Scientist: The target is a carboxypeptidase regulatory-like domain-containing protein from Calycomorphotria hydatis: MSRIFALLLLCGTLLSAGCSPKSDGPQRYSLSGVVTYNGQPVEYGQVMLSPDRDKGNSGPASVARIQNGEYETFPGKGVVGGAFKVTITSDNPQNEYSDPIFPPYKTTVELPHEATTHDFVVPVK

The starting binder is an antibody Fv, numbered sequentially along each chain: VH: QVQLQQSGAELVKPGASVKLSCTPSGFTGTPPYVQWVKQRPEQGLEWIGRIFAGIGTTKYDPKFQGKATITADTSSNTAYLQLSSLTSEDTAVYYCASTGYDYENSRLREYWGQGTTVTVSS VL: DIEMTQSPSSLGVSVGEKVTMSCKSSQNLLRPVRGRNYLAWYQQKPGQSPKLLIYWASTRASGVPDRFTGTGSGTDFTLTISSVKAEDLAVYYCQQIYEPPLTFGAGTKLELK

Co-folded model of the target and the binder:
Amino acid sequence: MSRIFALLLLCGTLLSAGCSPKSDGPQRYSLSGVVTYNGQPVEYGQVMLSPDRDKGNSGPASVARIQNGEYETFPGKGVVGGAFKVTITSDNPQNEYSDPIFPPYKTTVELPHEATTHDFVVPVK
Amino acid sequence: QVQLQQSGAELVKPGASVKLSCTPSGFTGTPPYVQWVKQRPEQGLEWIGRIFAGIGTTKYDPKFQGKATITADTSSNTAYLQLSSLTSEDTAVYYCASTGYDYENSRLREYWGQGTTVTVSS
Amino acid sequence: DIEMTQSPSSLGVSVGEKVTMSCKSSQNLLRPVRGRNYLAWYQQKPGQSPKLLIYWASTRASGVPDRFTGTGSGTDFTLTISSVKAEDLAVYYCQQIYEPPLTFGAGTKLELK
């Protein structure tokens, strides 16, 4: 009869006292890959991924820098999976005051609910 | 809402070194370029140099080589200007600026920090 | 290095008057493949950071009133304020943005009479 109090004290006070970390956002998965333009790596630029609300997706946007043709989302800043609208942009590493190397490239992608690799090819106009 | 927050004023002695910071907030992604500009009291603007953040490559005005060292910390997105062997000629306001292309509007955008005053007194 | 020469060093004007100031570079700032002149103009009000007014010699930065006009090409550039307002009291700098070091002119100080 008295033994129930000891178990309740152990479970109620120590385990529930804010020791259960909870994420306030959806689970996010790492995304990486390469970006090419005109057969060459995009030296510097950006991949922006926004959940495609028109296809019922939701959640945070993800942004990754392109360096030497490669991009990877920062740990904890990956994608939620599902349908995305993607915008790819370039920087000119020689002159910060120059036009971009190509106009912003917009596309869509379906991403799995797991860490994955996806390559982008920016079309030549 | 987009800002470059610079570190506080410095009062230092000749021969010392100082390290100034410039931290972006409200930006989407990491700013690609951070520039540093010097302005002595009642005088014009002098370009010191810039860093291409993420890669870490720098360019300097030759007259600041050996005086100024520009670095960046990608984990905090903070850029730094270190000034060495300080003299009274280094008494100035030091600005950081970030320049980038606004793809949505097909134009350049440039943001300036508030400036950091460095006073070198003997 | 590219030298930038501004004139005059100062101007006194009345509200509503047209102001013209000059910036000359020691080197051609035109990149022909893109047809752009790599020249910027800045406004710095007392106690404030510089503000980009004009880039590529004639393109107004966001939020800059259309009374500010940049013209010129090659080595000779002009900033014009079509009708000066009291809030235009500042020093105006040109800067070549063609290649590092990105040198500034010495500035033109605009004073209201």

Where do they meet?

Colleague: Mainly along the target loop from Asn92 to Pro100, whose Tyr97 sits between the two antibody chains, and on nearby strands carrying target Tyr44, Arg65 and Asp91. All structures and outcomes here are computed predictions, and real binding may differ.

Scientist: Heavy-chain Thr30 grazes target Arg65, heavy-chain Pro32 rests on target Asp91, and heavy-chain Ala53 has no steady contact. Does Thr30→Phe/Pro32→Met/Ala53→Val make a better or a worse binder?

Colleague: Neither; it is predicted to stay comparable. The phenylalanine lies against target Gln46, Val63, Ala64, Arg65 and Phe74, its backbone hydrogen-bonding to Gln46. The methionine keeps the Asp91 contact and the valine brushes Arg65. The extra contacts bring no evident net gain.

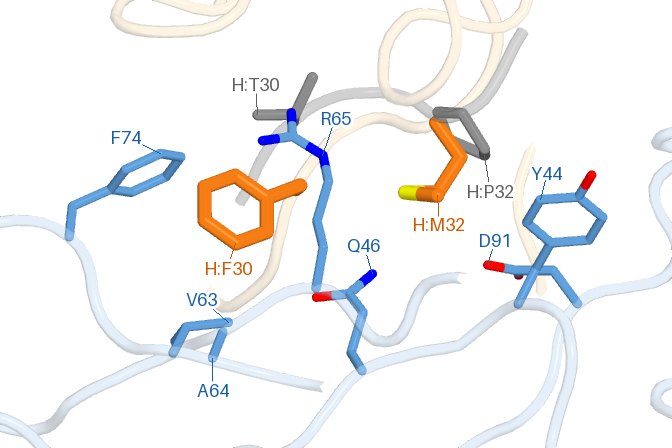
Heavy-chain Thr30→Phe/Pro32→Met near target Gln46, Arg65 and Asp91, with old side chains gray, new ones orange and target residues blue. The close-ups each come from a single predicted structure, whose polar contacts are dashed; the text counts only contacts that most of the models share.

Scientist: Heavy-chain Thr99, in CDR-H3, sits against target Glu96 and Tyr97. Would Thr99→Asp bind more weakly than the parent sequence, or more strongly?

Colleague: More weakly, the prediction suggests. No reliable pose emerges, but a carboxylate here would plausibly repel Glu96 and be costly to bury.

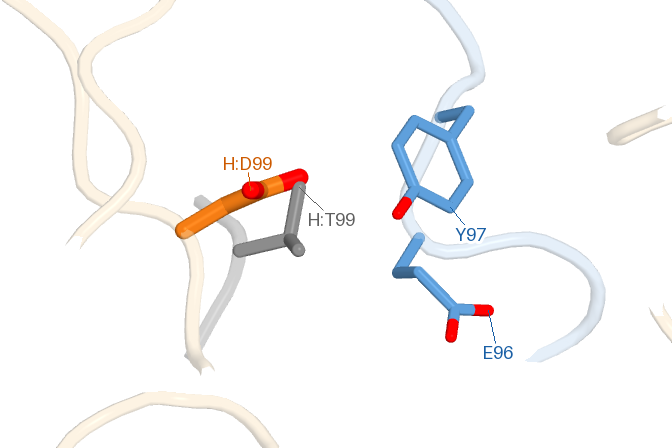
Heavy-chain Thr99→Asp laid onto the parent pose, with target Glu96 and Tyr97.

Scientist: Heavy-chain Tyr101 touches target Pro100, and light-chain Tyr38 touches target Tyr97 and Ser98. What is expected of heavy-chain Thr99→Pro/Tyr101→Trp with light-chain Tyr38→Phe?

Colleague: Predicted binding improves, and this becomes the parent sequence. All three keep their partners, the new phenylalanine adds target Asn95, and heavy-chain Phe52 reaches target Asp91. Less polar surfaces and a stiffer CDR-H3 may help, though no single mutation can be credited.

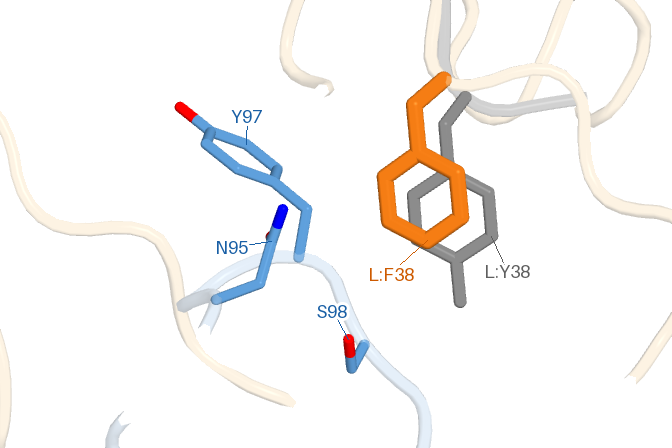
Light-chain Tyr38→Phe with target Asn95, Tyr97 and Ser98.

Scientist: Heavy-chain Tyr33, in CDR-H1, hydrogen-bonds to the backbone of target Asn92 and leans on target Glu96. Does Tyr33→Gln impair binding?

Colleague: Yes, modelled binding is impaired. Glutamine still meets Glu96 but loses the backbone bond, and the pose shifts. Some contacts form elsewhere, while heavy-chain Thr30, Pro32 and Phe52 let go of target Gln46, Asp91 and Tyr44, respectively. Tyrosine's long, rigid side chain probably helps hold the alignment.

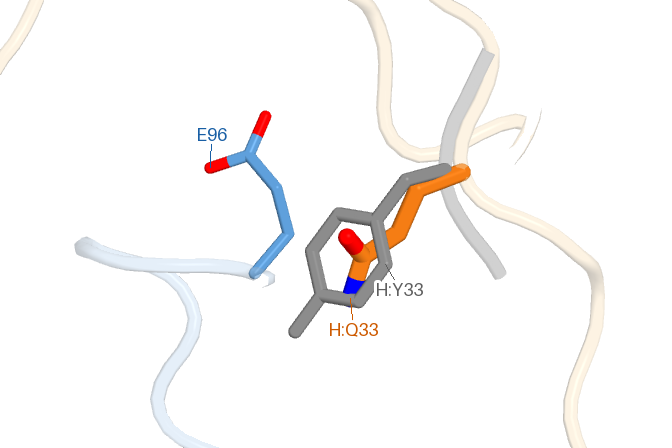
Heavy-chain Tyr33→Gln beside target Glu96, with the old binder laid onto the new pose.

Scientist: Heavy-chain Ile55 contacts target Tyr44 and Gln67, while light-chain Gln95 skims target Tyr97. Does heavy-chain Tyr33→His/Ile55→Met with light-chain Gln95→Phe bind more tightly?

Colleague: No, less tightly in the prediction. Histidine touches Tyr44 and bonds to target Asp91 instead of Asn92. Methionine retains only Tyr44, and phenylalanine still just skims Tyr97. Losing the tyrosine is a plausible cause, given the previous mutant, but it isn't isolated here.

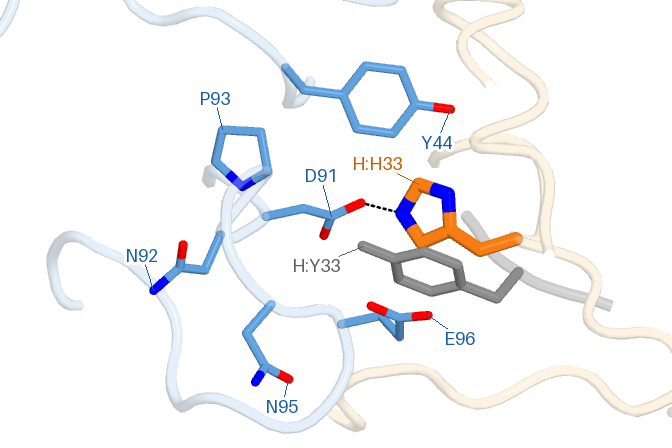
Heavy-chain Tyr33→His with target Tyr44, Asp91, Asn92 and Glu96.

Scientist: Heavy-chain Ala53 grazes target Arg65, and heavy-chain Glu110 hydrogen-bonds to target Tyr97. Light-chain Ile97 touches that tyrosine and bonds through its backbone to target Asn95. Is heavy-chain Ala53→Lys/Glu110→Tyr with light-chain Ile97→Tyr a stronger binder or a weaker one?

Colleague: A far weaker one is predicted, with no dependable pose. Two added rings might crowd target Tyr97, and lysine might repel Arg65, but their effects can't be separated.

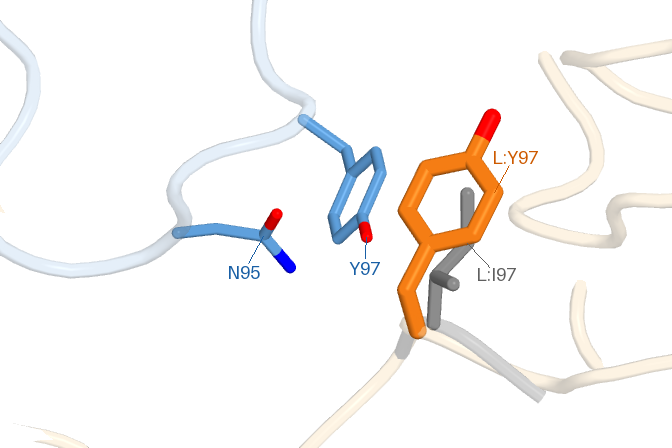
Light-chain Ile97→Tyr laid onto the parent pose, with target Asn95 and Tyr97.

Scientist: Heavy-chain Gly54 brushes target Arg65 and Gln67, and light-chain Leu102 presses against target Tyr97. Is heavy-chain Gly54→Met with light-chain Leu102→Gln better or worse?

Colleague: Neither; computed binding stays comparable. Methionine settles against target Tyr44 and Arg65, whereas glutamine only skims the target loop and light-chain Tyr42 loses its hydrogen bond to target Tyr97. A gain may be cancelling a loss.

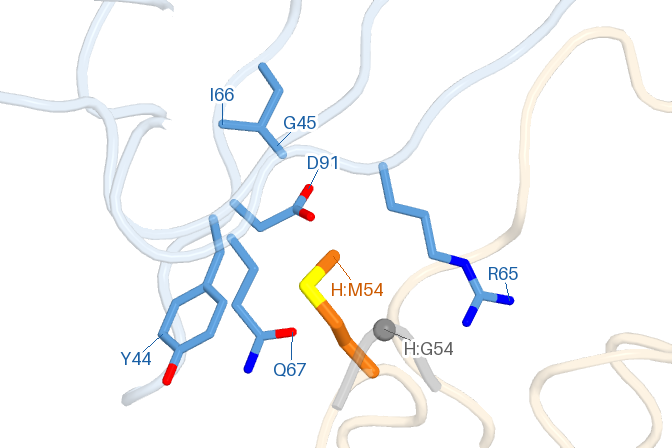
Heavy-chain Gly54→Met with target Tyr44, Arg65 and Gln67.

Scientist: Light-chain Arg34, in CDR-L1, forms a salt bridge with target Asp99. Would Arg34→Asn be weaker or stronger?

Colleague: Probably neither; the two are predicted to be roughly equal. Asparagine hardly reaches Asp99, but light-chain Arg36 also pairs with that carboxylate and may suffice.

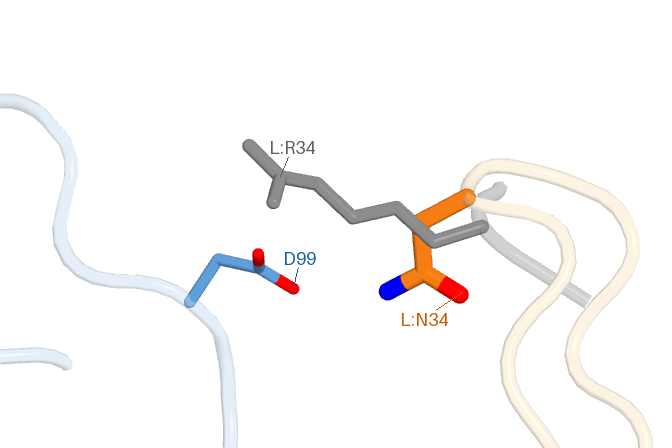
Light-chain Arg34→Asn with target Asp99.

Scientist: Heavy-chain Arg50, in CDR-H2, forms a salt bridge with target Glu96. What is the expected outcome of Arg50→Ile?

Colleague: Binding is expected to be greatly impaired. Isoleucine still touches Glu96, but the bridge disappears and the pose moves. This carboxylate seems to need a positive partner, which a hydrocarbon side chain cannot supply.

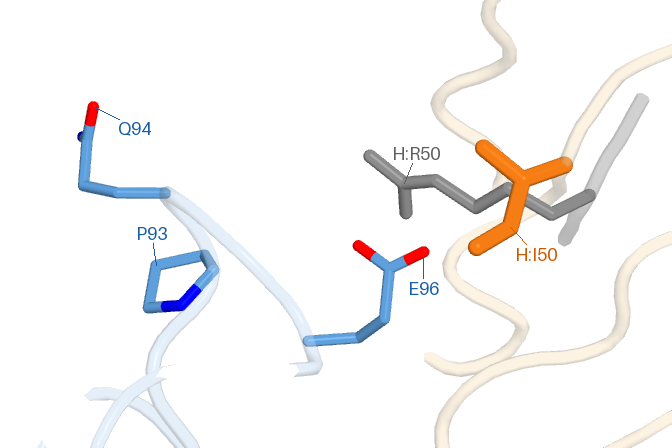
Heavy-chain Arg50→Ile with target Pro93, Gln94 and Glu96.

Scientist: Heavy-chain Ala53 makes only glancing contact with target Arg65. Does Ala53→Thr impair binding?

Colleague: No, it improves predicted binding and joins the parent sequence. Threonine hydrogen-bonds to Arg65, probably because its hydroxyl offers an acceptor with little added bulk.

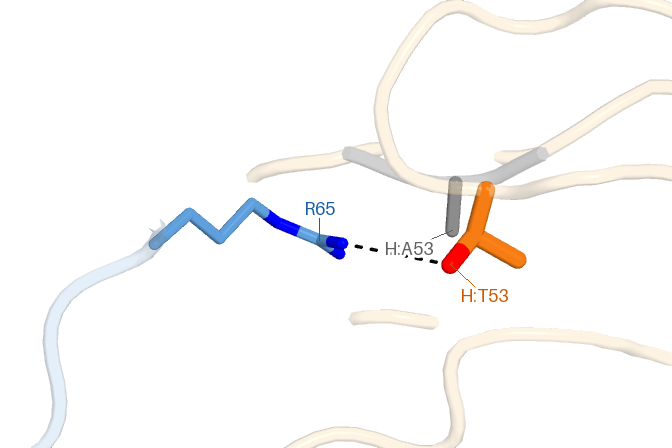
Heavy-chain Ala53→Thr with target Arg65.

Scientist: Heavy-chain Ser106, in CDR-H3, has no consistent partner. Does Ser106→Trp bind more tightly?

Colleague: No, about as tightly in the model, so the parent sequence stands. Tryptophan reaches target Pro103, but that contact alone appears to add little.

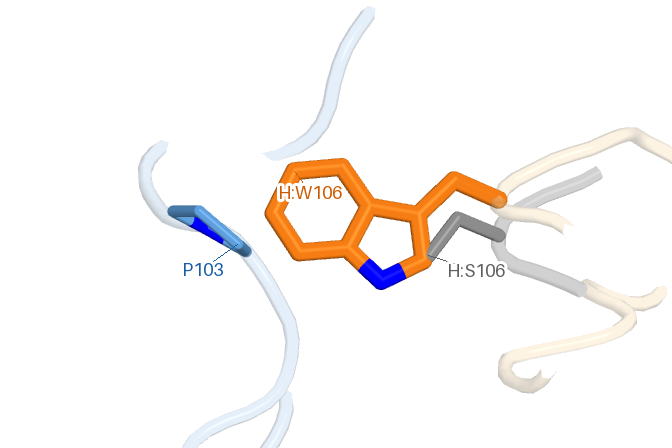
Heavy-chain Ser106→Trp with target Pro103.

Scientist: Heavy-chain Arg50 now bonds to the backbone of target Pro93 as well as to Glu96, and heavy-chain Pro99 rests on target Glu96 and Tyr97. Is Arg50→Tyr/Pro99→Tyr stronger or weaker?

Colleague: Much weaker, by prediction, and the model finds no trustworthy pose. Removing the positive charge could be enough, as the isoleucine mutant suggests, and a large ring in place of proline may add crowding.

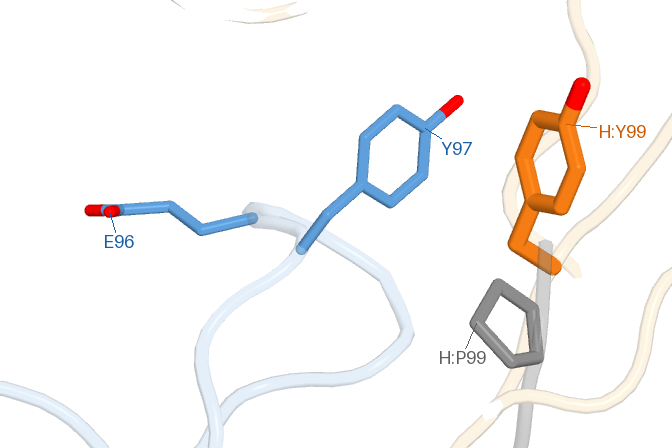
Heavy-chain Pro99→Tyr with target Glu96 and Tyr97.

Scientist: Heavy-chain Pro32 lies against target Asp91, and light-chain Arg31 grazes target Asn95. Does heavy-chain Pro32→Leu with light-chain Arg31→Lys make a better or a worse binder?

Colleague: A far worse one, as modelled. Lysine still grazes Asn95, but leucine has no steady contact, and heavy-chain Thr30 and Thr53 lose their bonds to target Gln46 and Arg65. Proline may shape CDR-H1, although the lysine could share the blame.

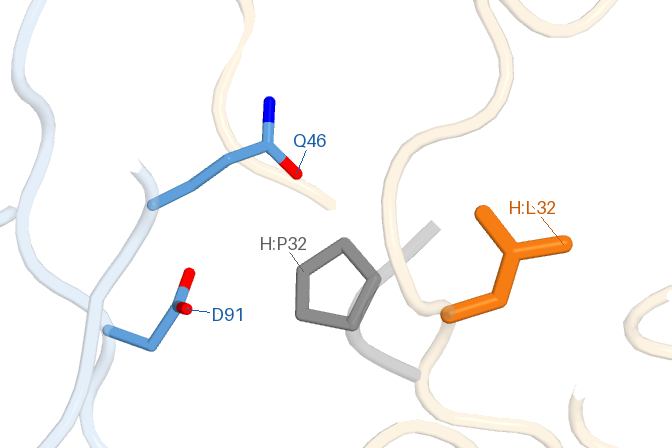
Heavy-chain Pro32→Leu with target Gln46 and Asp91.

Scientist: Light-chain Phe38 covers target Asn95, Tyr97 and Ser98. Would Phe38→Leu be weaker or stronger?

Colleague: Far weaker, the model expects. Leucine scarcely reaches those residues, and the bond from heavy-chain Thr53 to target Arg65 goes too. Since tyrosine and phenylalanine both fit here, a broad, flat ring seems to matter beyond hydrophobicity alone.

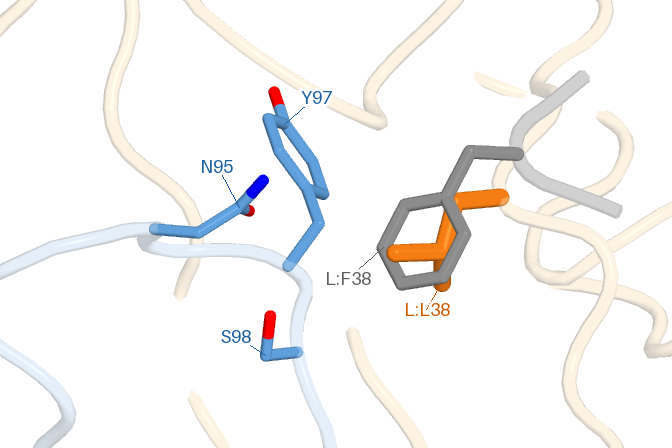
Light-chain Phe38→Leu with target Asn95, Tyr97 and Ser98.

Scientist: Heavy-chain Gly54 still brushes target Arg65 and Gln67, and heavy-chain Ser106 remains unengaged. What is expected of Gly54→Pro/Ser106→Trp?

Colleague: Improved binding is predicted, and both enter the parent sequence. Proline meets target Tyr44 and Arg65 and makes a backbone hydrogen bond to Gln67, while tryptophan spans target Pro103 and Pro104. Tryptophan alone is neutral, so the gain probably comes from proline, perhaps stiffening CDR-H2, or from the pairing.

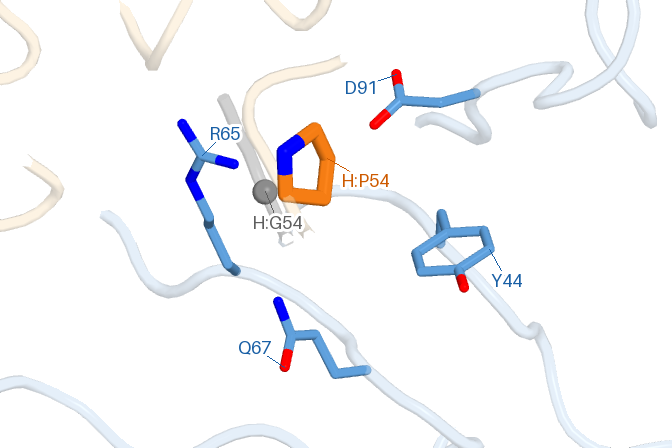
Heavy-chain Gly54→Pro with target Tyr44, Arg65 and Gln67.

Scientist: Heavy-chain Val34 has no stable target contact, and heavy-chain Ile55 touches target Tyr44. Does Val34→Ile/Ile55→Leu impair binding?

Colleague: Yes, computed binding is impaired. Both positions keep their contact pattern, though heavy-chain Phe52 loses target Asp91. The contacts don't clearly explain the drop.

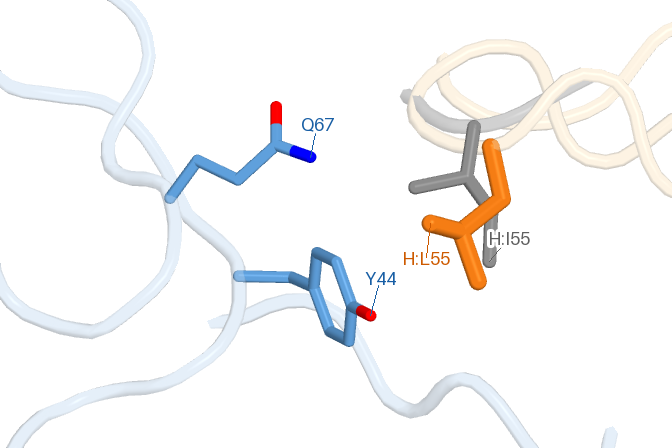
Heavy-chain Ile55→Leu with target Tyr44 and Gln67.

Scientist: Heavy-chain Gly29 skims target Gln46, Met48 and Val63, and heavy-chain Pro31 skims target Arg65. Does Gly29→Leu/Pro31→Lys bind more tightly?

Colleague: No, less tightly in the model. Leucine finds no steady partner, while lysine bonds to the backbone of target Glu96. Heavy-chain Tyr103 gains target Gln46 and Met48, but heavy-chain Thr30, Tyr33 and Phe52 lose contacts. Replacing glycine and proline may reshape CDR-H1.

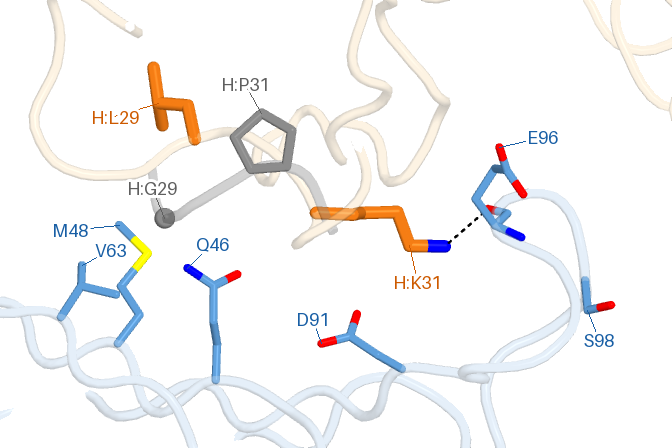
Heavy-chain Gly29→Leu/Pro31→Lys with target Gln46, Met48, Val63 and Glu96.

Scientist: Which design comes out best overall?

Colleague: The one carrying heavy-chain Ala53→Thr/Gly54→Pro/Thr99→Pro/Tyr101→Trp/Ser106→Trp and light-chain Tyr38→Phe. It is predicted to bind far better than the start, with moderate confidence in its interface: VH: QVQLQQSGAELVKPGASVKLSCTPSGFTGTPPYVQWVKQRPEQGLEWIGRIFTPIGTTKYDPKFQGKATITADTSSNTAYLQLSSLTSEDTAVYYCASPGWDYENWRLREYWGQGTTVTVSS VL: DIEMTQSPSSLGVSVGEKVTMSCKSSQNLLRPVRGRNFLAWYQQKPGQSPKLLIYWASTRASGVPDRFTGTGSGTDFTLTISSVKAEDLAVYYCQQIYEPPLTFGAGTKLELK

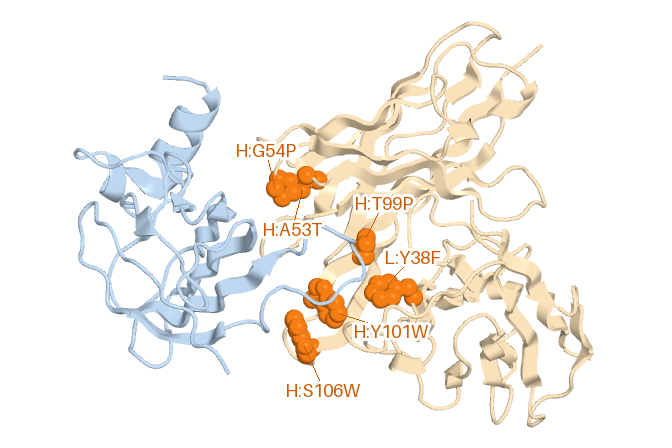
The whole final complex, with the target pale blue, the binder pale orange and the mutated side chains as orange spheres.

Scientist: So what does this target want from a binder?

Colleague: The predictions favor enclosing target Tyr97 with an aromatic ring at light-chain 38, a compact, uncharged residue at heavy-chain 99, and hydrogen bonds from heavy-chain Gln35 and Glu110. They favor heavy-chain Arg50 opposite target Glu96, and heavy-chain Tyr33 along the target loop's backbone. Near target Arg65, they prefer a small hydrogen-bonding residue at heavy-chain 53 and proline at 54, the latter seen only alongside heavy-chain Trp106. Light-chain Arg34 looks dispensable.

They disfavor an acid at heavy-chain 99, losing the charge at heavy-chain 50 or the tyrosine at heavy-chain 33, and leucine at light-chain 38. Combined mutants suggest, less firmly, avoiding extra rings around target Tyr97 and taking care with the glycine and prolines at heavy-chain 29, 31 and 32. Added contact alone does not ensure better predicted binding.